Engineer: The target is a four helix bundle protein from Candidatus Magasanikbacteria, possibly a single domain of it, with this sequence: MEFGYEKLDIAKLSRKLIKEIYKITEEFPKTELYGLTNQIRKASVSVFLNIAEGSSRETKKDFNKFVRISVGSLVEVDCALKIAIDLNFVRNNLYENLEPTIKELYFKLIGLSKYLKNS

The starting design is a 70-residue minibinder: SDEDDDQDVKAVRLADKVIERYAPDINEETAKEALAEIEVILNKYMDPVMAEAFYDAYESKLAEMVAANQ

Here is the predicted structure of the unmutated complex.
Amino acid sequence: MEFGYEKLDIAKLSRKLIKEIYKITEEFPKTELYGLTNQIRKASVSVFLNIAEGSSRETKKDFNKFVRISVGSLVEVDCALKIAIDLNFVRNNLYENLEPTIKELYFKLIGLSKYLKNS
Amino acid sequence: SDEDDDQDVKAVRLADKVIERYAPDINEETAKEALAEIEVILNKYMDPVMAEAFYDAYESKLAEMVAANQ
């Protein structure tokens, strides 16, 4: 199981995450356009961008630095969604539909980080 | 699908090359030129939602590069 295979899975899940975040945040109050909406949208794109950036690095150590940043961005997305639920910007059932994607992406990123650190 | 994922990665790779070309002398004017080239790439390879998302990310990245170069 080479990195190329895992990178395609991470890219697929990240693409799904970005599209769902942009859709869900359309329902956020317009007063949040430069607040929570902007914050969560940037974080969702950052998940994929850091993987793409890191994959071009010459060493596994450098690549892992970007993988760790991607993990942080994904956690930020999850936290921001929970805040949005608490503020009644979005209903919990919309988060529940996205949660499997977030969890699978999280586990794949953590697995990649462990692989890069221990290889 | 897998083909869409490959095109997204290709778009990012090409956009990164644009940034590398402009980086040595980046300023407000050349950042706008770089972003225009990146927008063409994103629209060519990505669907509209993805292209918008990545445009926003690259716009922010270029602005940070300009600030760092001052």

How does it sit on the target?

Analyst: The prediction can't place it with any confidence. Every structure and binding outcome here is computed, and none comes from an experiment.

Engineer: Take that as the working design. Rate the binder mutation M50Q as positive, negative, or null for affinity.

Analyst: M50 is in helix 3, with no reliable contacts to describe. Negative, most likely, going by the prediction, so methionine stays. The mutant has no settled position either, so contacts can't explain the decline.

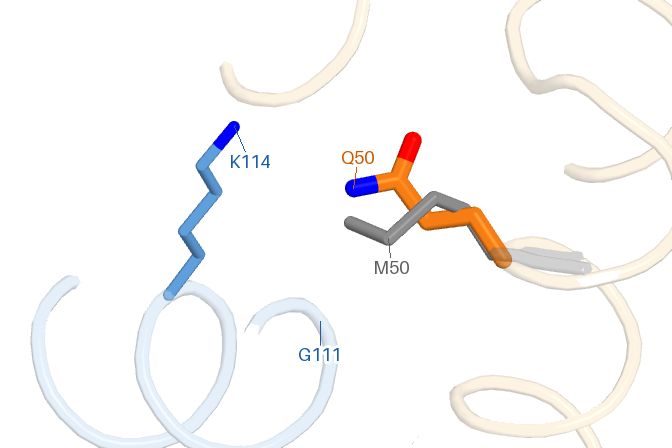
M50Q near target G111 and K114, with the old binder laid onto the new pose, the old side chain gray, the new one orange and target residues blue. The close-ups each come from a single predicted structure, whose polar contacts are dashed; the text follows the consensus of the predictions, so the two can differ.

Engineer: Is E52R a neutral change as far as binding goes?

Analyst: E52, also in helix 3, has no assignable partner. No, it's predicted to be beneficial, and joins the working design. The binder now takes a definite pose, although R52 lies near a like charge, target R41. That contact doesn't account for the gain.

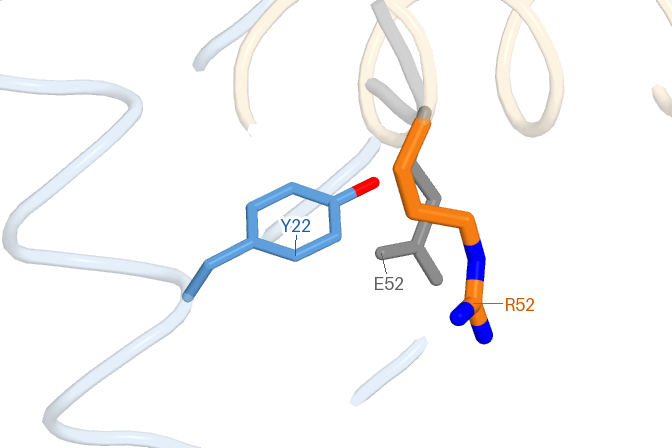
E52R, shown with target Y22.

Engineer: Tell me whether A53L leaves binding better or worse than in the working design.

Analyst: A53, in helix 3, rests against target Y22. Worse, by the prediction, so we keep alanine. With leucine the pose becomes uncertain again, which suggests there is little room where this helix meets the target.

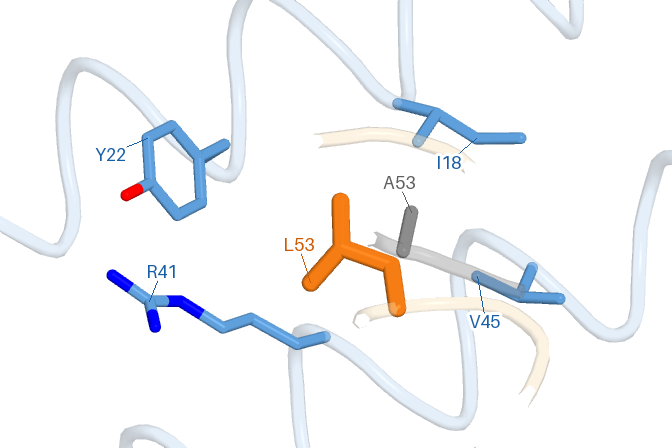
A53L among target I18, Y22, R41 and V45.

Engineer: Would you keep the D47Y mutant or drop it?

Analyst: D47 sits in a binder loop and forms a salt bridge with target K19. Drop it; predicted binding suffers badly. No dependable pose remains, plausibly because tyrosine puts a bulky, neutral ring where the lysine had a negative partner.

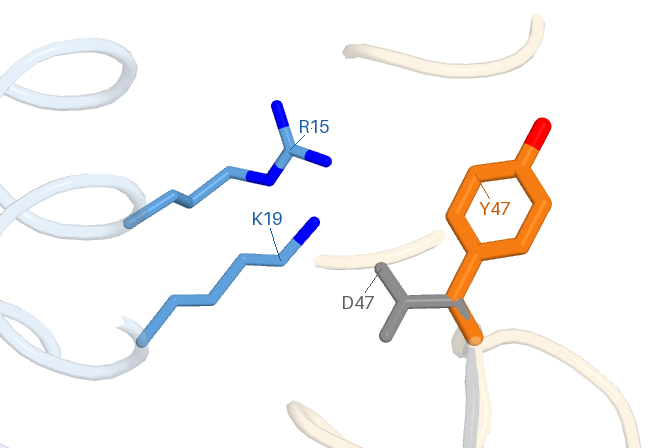
D47Y with target R15 and K19, the mutant laid onto the earlier design's pose.

Engineer: How would Y58W change the binder's engagement with the target?

Analyst: Y58, in helix 3, only grazes target L49. Modelled engagement is about unchanged, so tyrosine stays. Tryptophan lies more fully against that leucine, and binder R52 meets target Y22, but the added contact brings no evident benefit.

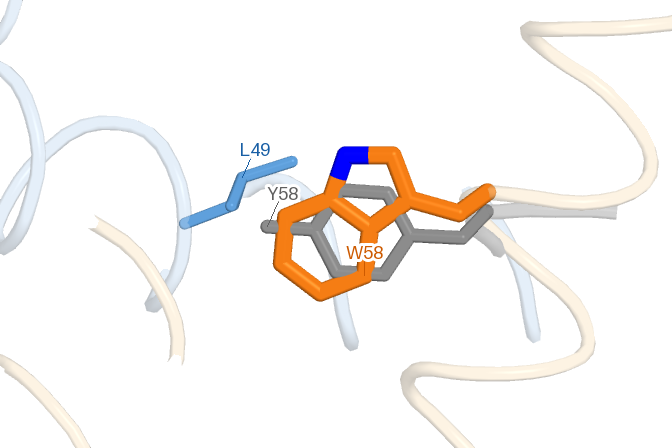
Y58W beside target L49.

Engineer: Is binding to the target enhanced by D56F?

Analyst: D56, in helix 3, hydrogen-bonds to target Y22. No, computed binding is greatly diminished, and we retain aspartate. The mutant can't be placed reliably. Phenylalanine cannot make that hydrogen bond, and its ring may also crowd the tyrosine.

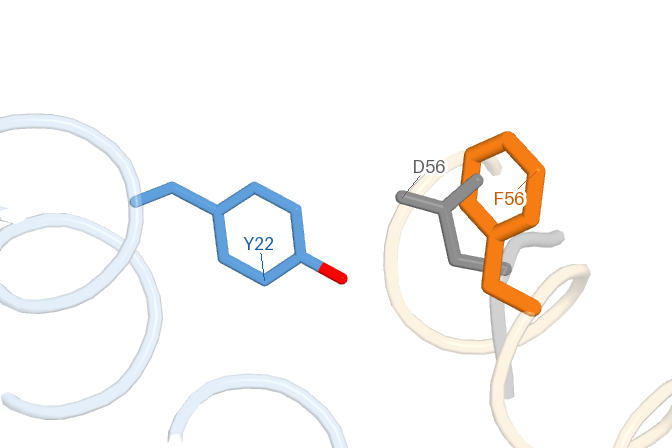
D56F beside target Y22.

Engineer: Rate D16K for affinity: positive, negative, or null?

Analyst: D16, in helix 1, lies close to another negative charge, target E53. Strongly positive, the prediction says, so D16K is carried forward. Lysine lies against that glutamate and forms a salt bridge, despite having target R57 nearby, and binder R52 gains contact with target Y22. The likely reason is relief of charge repulsion, perhaps helped by the new attraction.

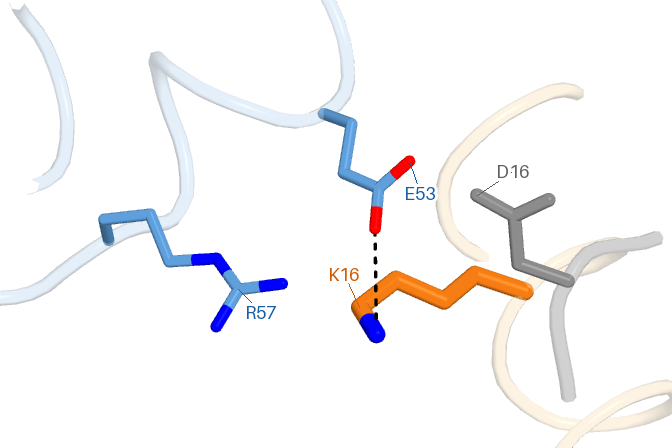
D16K with target E53 and R57.

Engineer: Is A53V neutral for binding?

Analyst: A53 still nestles against target Y22. No, it's predicted to be highly detrimental, so alanine remains. Valine keeps that contact, and binder R13 gains a hydrogen bond to the backbone of target S55. But binder V49 leaves target K19, and binder R52 leaves target Y22 and R41. Taken with the leucine result, this suggests that extra bulk here pries the neighbouring residues away.

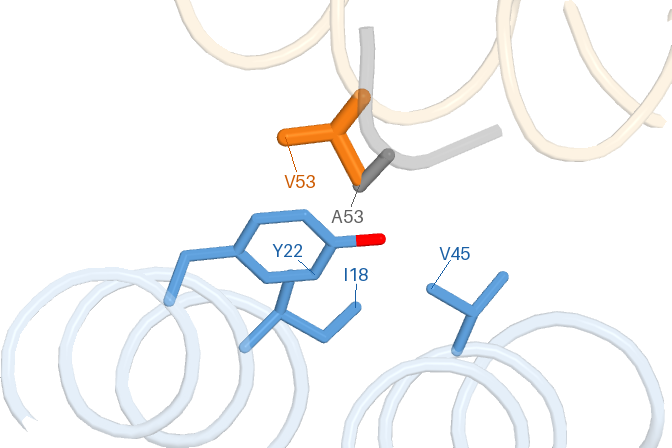
A53V among target I18, Y22 and V45.

Engineer: Does D47E bind better or worse than the working design?

Analyst: The loop's D47 pairs with target K19. Neither; predicted binding looks about equal, and aspartate stays. Glutamate preserves the salt bridge. Set beside the tyrosine mutant, that suggests negative charge matters more here than exact length.

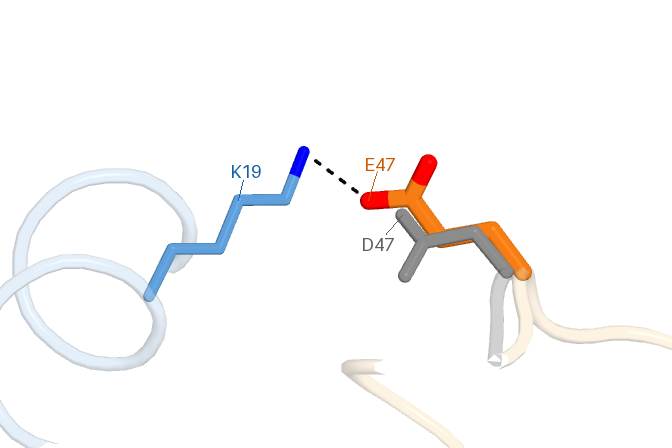
D47E beside target K19.

Engineer: Would you keep E64D or drop it?

Analyst: E64, in helix 3, makes a salt bridge with target K42. Either way; computed binding hardly shifts, so we stay with glutamate. The shorter aspartate scarcely reaches the lysine. Binder V12 also loses contact with target F48, and binder K16 its bridge to target E53. Neither bridge seems essential, which fits D16K helping mainly by removing a repulsion.

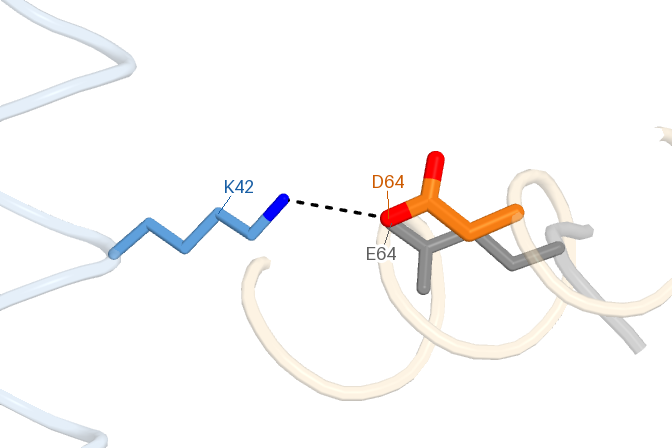
E64D beside target K42.

Engineer: How would F54I change engagement?

Analyst: F54, in helix 3, sits against target I18, V45, F48 and L49, a hydrophobic patch. The mutation weakens predicted engagement and is set aside. Isoleucine reaches only F48 and L49 of that patch. Binder D6 also loses its salt bridge to target R15, and binder R52 its contact with target Y22. The broad aromatic ring probably spans a surface that isoleucine can't cover.

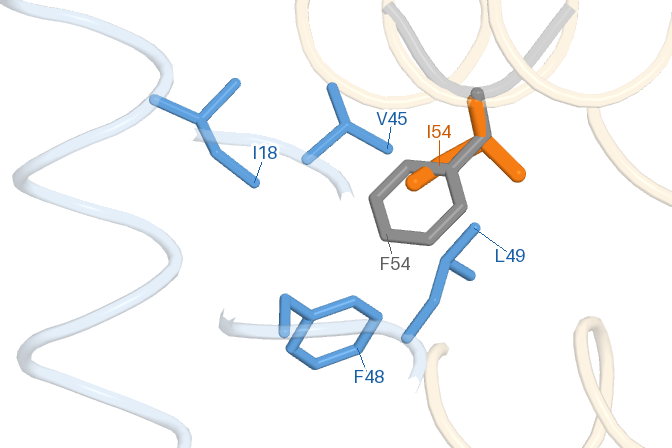
F54I among target I18, V45, F48 and L49.

Engineer: Does R52G enhance binding?

Analyst: R52 now leans on target Y22, still near target R41. No, binding is expected to fall sharply, so arginine stays. Glycine makes no lasting contact, and the bridge from binder K16 to target E53 goes too. Losing the side chain against the tyrosine may be costly, and glycine's flexibility may also destabilize helix 3.

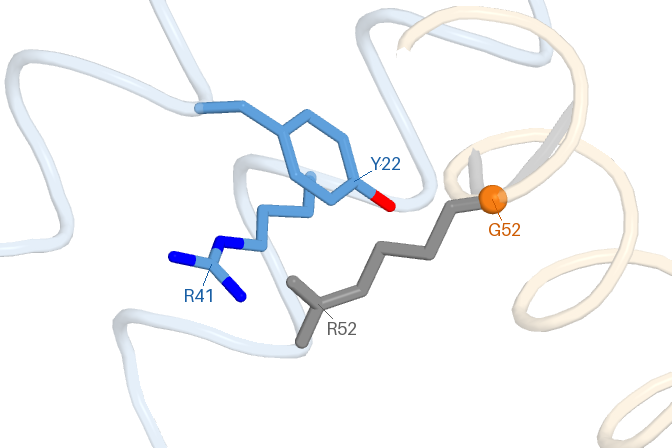
R52G with target Y22 and R41.

Engineer: Would you rate V9F as positive, negative, or null?

Analyst: V9, in helix 1, touches target F48 and A52. Positive for predicted affinity, so V9F enters the working design. Phenylalanine keeps both partners and extends to target K7, A11 and I51, while binder K61 gains a salt bridge to target E53. In exchange, binder V12 and K16 stop packing against target F48 and E53, respectively, and binder R13 loses a hydrogen bond to target S55. A larger hydrophobic side chain probably fills this space better.

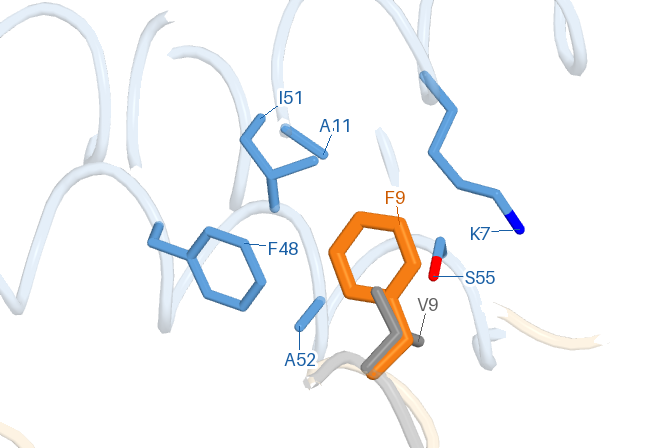
V9F among target K7, A11, F48, I51, A52 and S55.

Engineer: Is A68E a neutral change?

Analyst: A68, near the end of helix 3, has no consistent contact with the target. Yes, neutral in the prediction, and alanine stays. Glutamate finds no partner either, presumably because the position lies outside the interface.

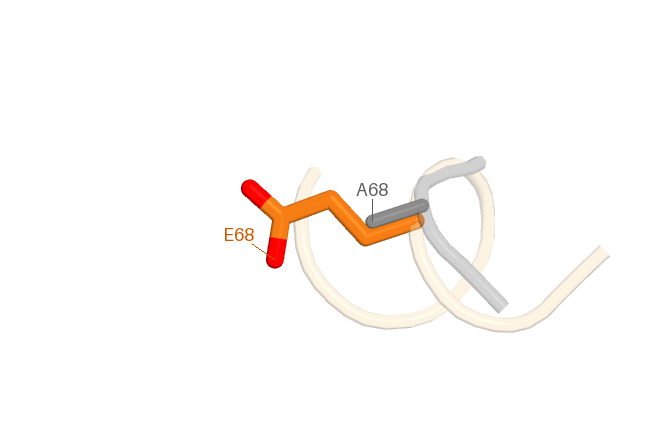
A68E, with no target residue close enough to draw.

Engineer: Tell me whether D5V leaves binding better or worse.

Analyst: D5, early in helix 1, has no stable partner on the target. Better, as modelled, so we adopt D5V. Valine tucks against target L8, A11 and K12. Salt bridges form from binder D2, D4 and K16 to target K12, R15 and E53, respectively, while those from binder D6 and K61 disappear. Valine likely suits the nonpolar surface offered by leucine, alanine and the lysine's carbon chain, where an aspartate would pay a price for shedding water.

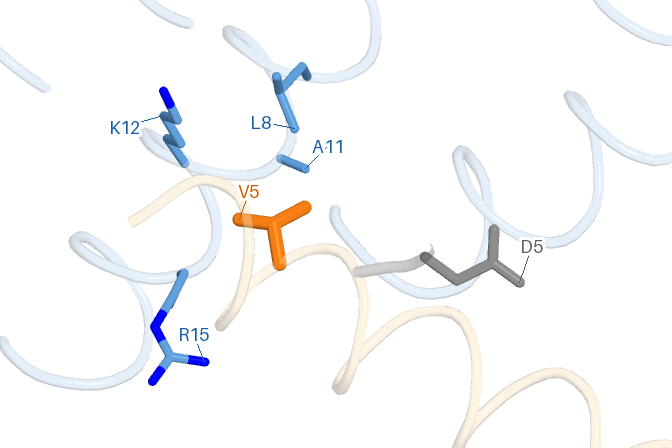
D5V with target L8, A11, K12 and R15, the old binder laid onto the new pose.

Engineer: Keep F9M or drop it?

Analyst: F9 currently contacts target K7, A11, F48 and A52. Either way; predicted binding is about the same, and phenylalanine stays. Methionine touches only target F48 and A52, as valine did, so the ring's additional partners may be dispensable. Hydrophobic bulk could matter more than aromaticity, though valine hasn't been compared alongside D5V.

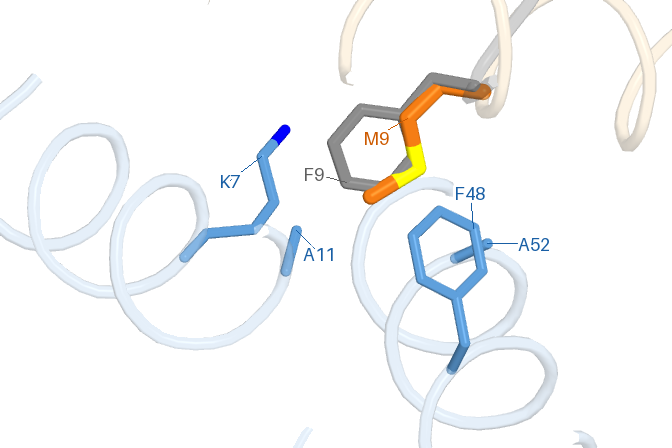
F9M among target K7, A11, F48 and A52.

Engineer: What would S60Q do to engagement?

Analyst: S60, in helix 3, hydrogen-bonds to target K42. Computed engagement is essentially unchanged, so we keep serine. Glutamine rests against the lysine instead, suggesting that the hydrogen bond is either minor or replaceable.

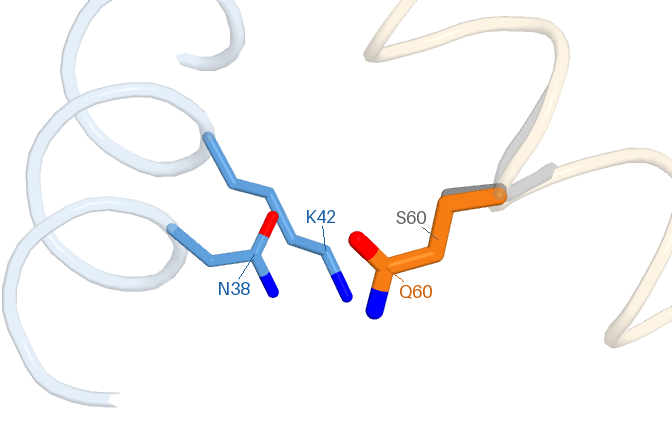
S60Q with target N38 and K42.

Engineer: Is binding enhanced by the D2E mutant?

Analyst: D2, at the start of helix 1, touches target L8 and forms a salt bridge with target K12. No, predicted binding is essentially unaltered, and aspartate stays. Glutamate keeps the leucine contact but loses the bridge, which may be worth little so near the end of the chain.

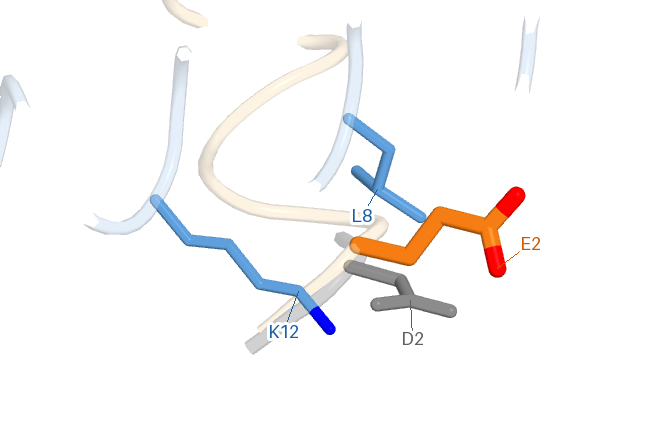
D2E with target L8 and K12.

Engineer: Which design comes out best overall?

Analyst: D5V+V9F+D16K+E52R, which has a confidently modelled interface and is predicted to bind far better than the start: SDEDVDQDFKAVRLAKKVIERYAPDINEETAKEALAEIEVILNKYMDPVMARAFYDAYESKLAEMVAANQ

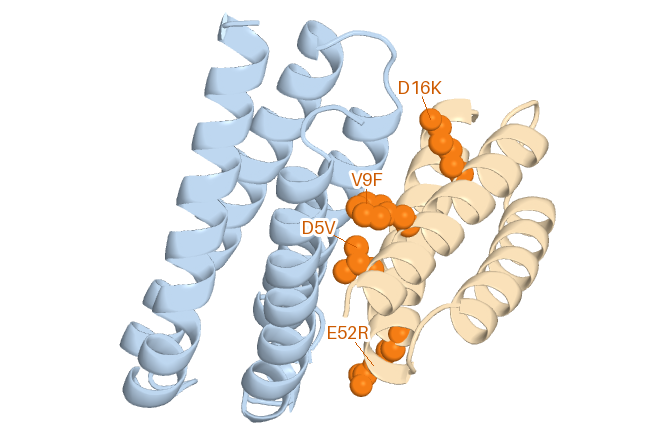
The whole final complex, with the target pale blue, the binder pale orange and the side chains that differ from the start as orange spheres.

Engineer: So what does this target want from a binder?

Analyst: The predictions favor two helices covering a hydrophobic face, with compatible charges around it. On binder helix 1, that means a nonpolar residue such as valine at 5, against target L8, A11 and K12, and a large hydrophobic one at 9, phenylalanine or methionine, against target F48 and A52. At binder position 16, they prefer lysine to an aspartate facing target E53. In the loop, they favor either acidic residue at 47, paired with target K19.

On helix 3, they favor phenylalanine at 54, spanning target I18, V45, F48 and L49. Around target Y22, they favor arginine at binder position 52, a small alanine at 53 and a hydrogen-bonding aspartate at 56. In the final design, binder R52 also forms a salt bridge with target E26, which may help explain its advantage over glutamate. Binder M50 lies against target R15, I18 and K19, though its edge over glutamine comes from designs with uncertain poses.

The changes to avoid, on these predictions, are added bulk at binder position 53, glycine at 52, a smaller branched residue at 54, and aromatic rings in place of the acids at 47 and 56. Binder positions 2, 58, 60, 64 and 68 look more forgiving, although each is judged on a single substitution.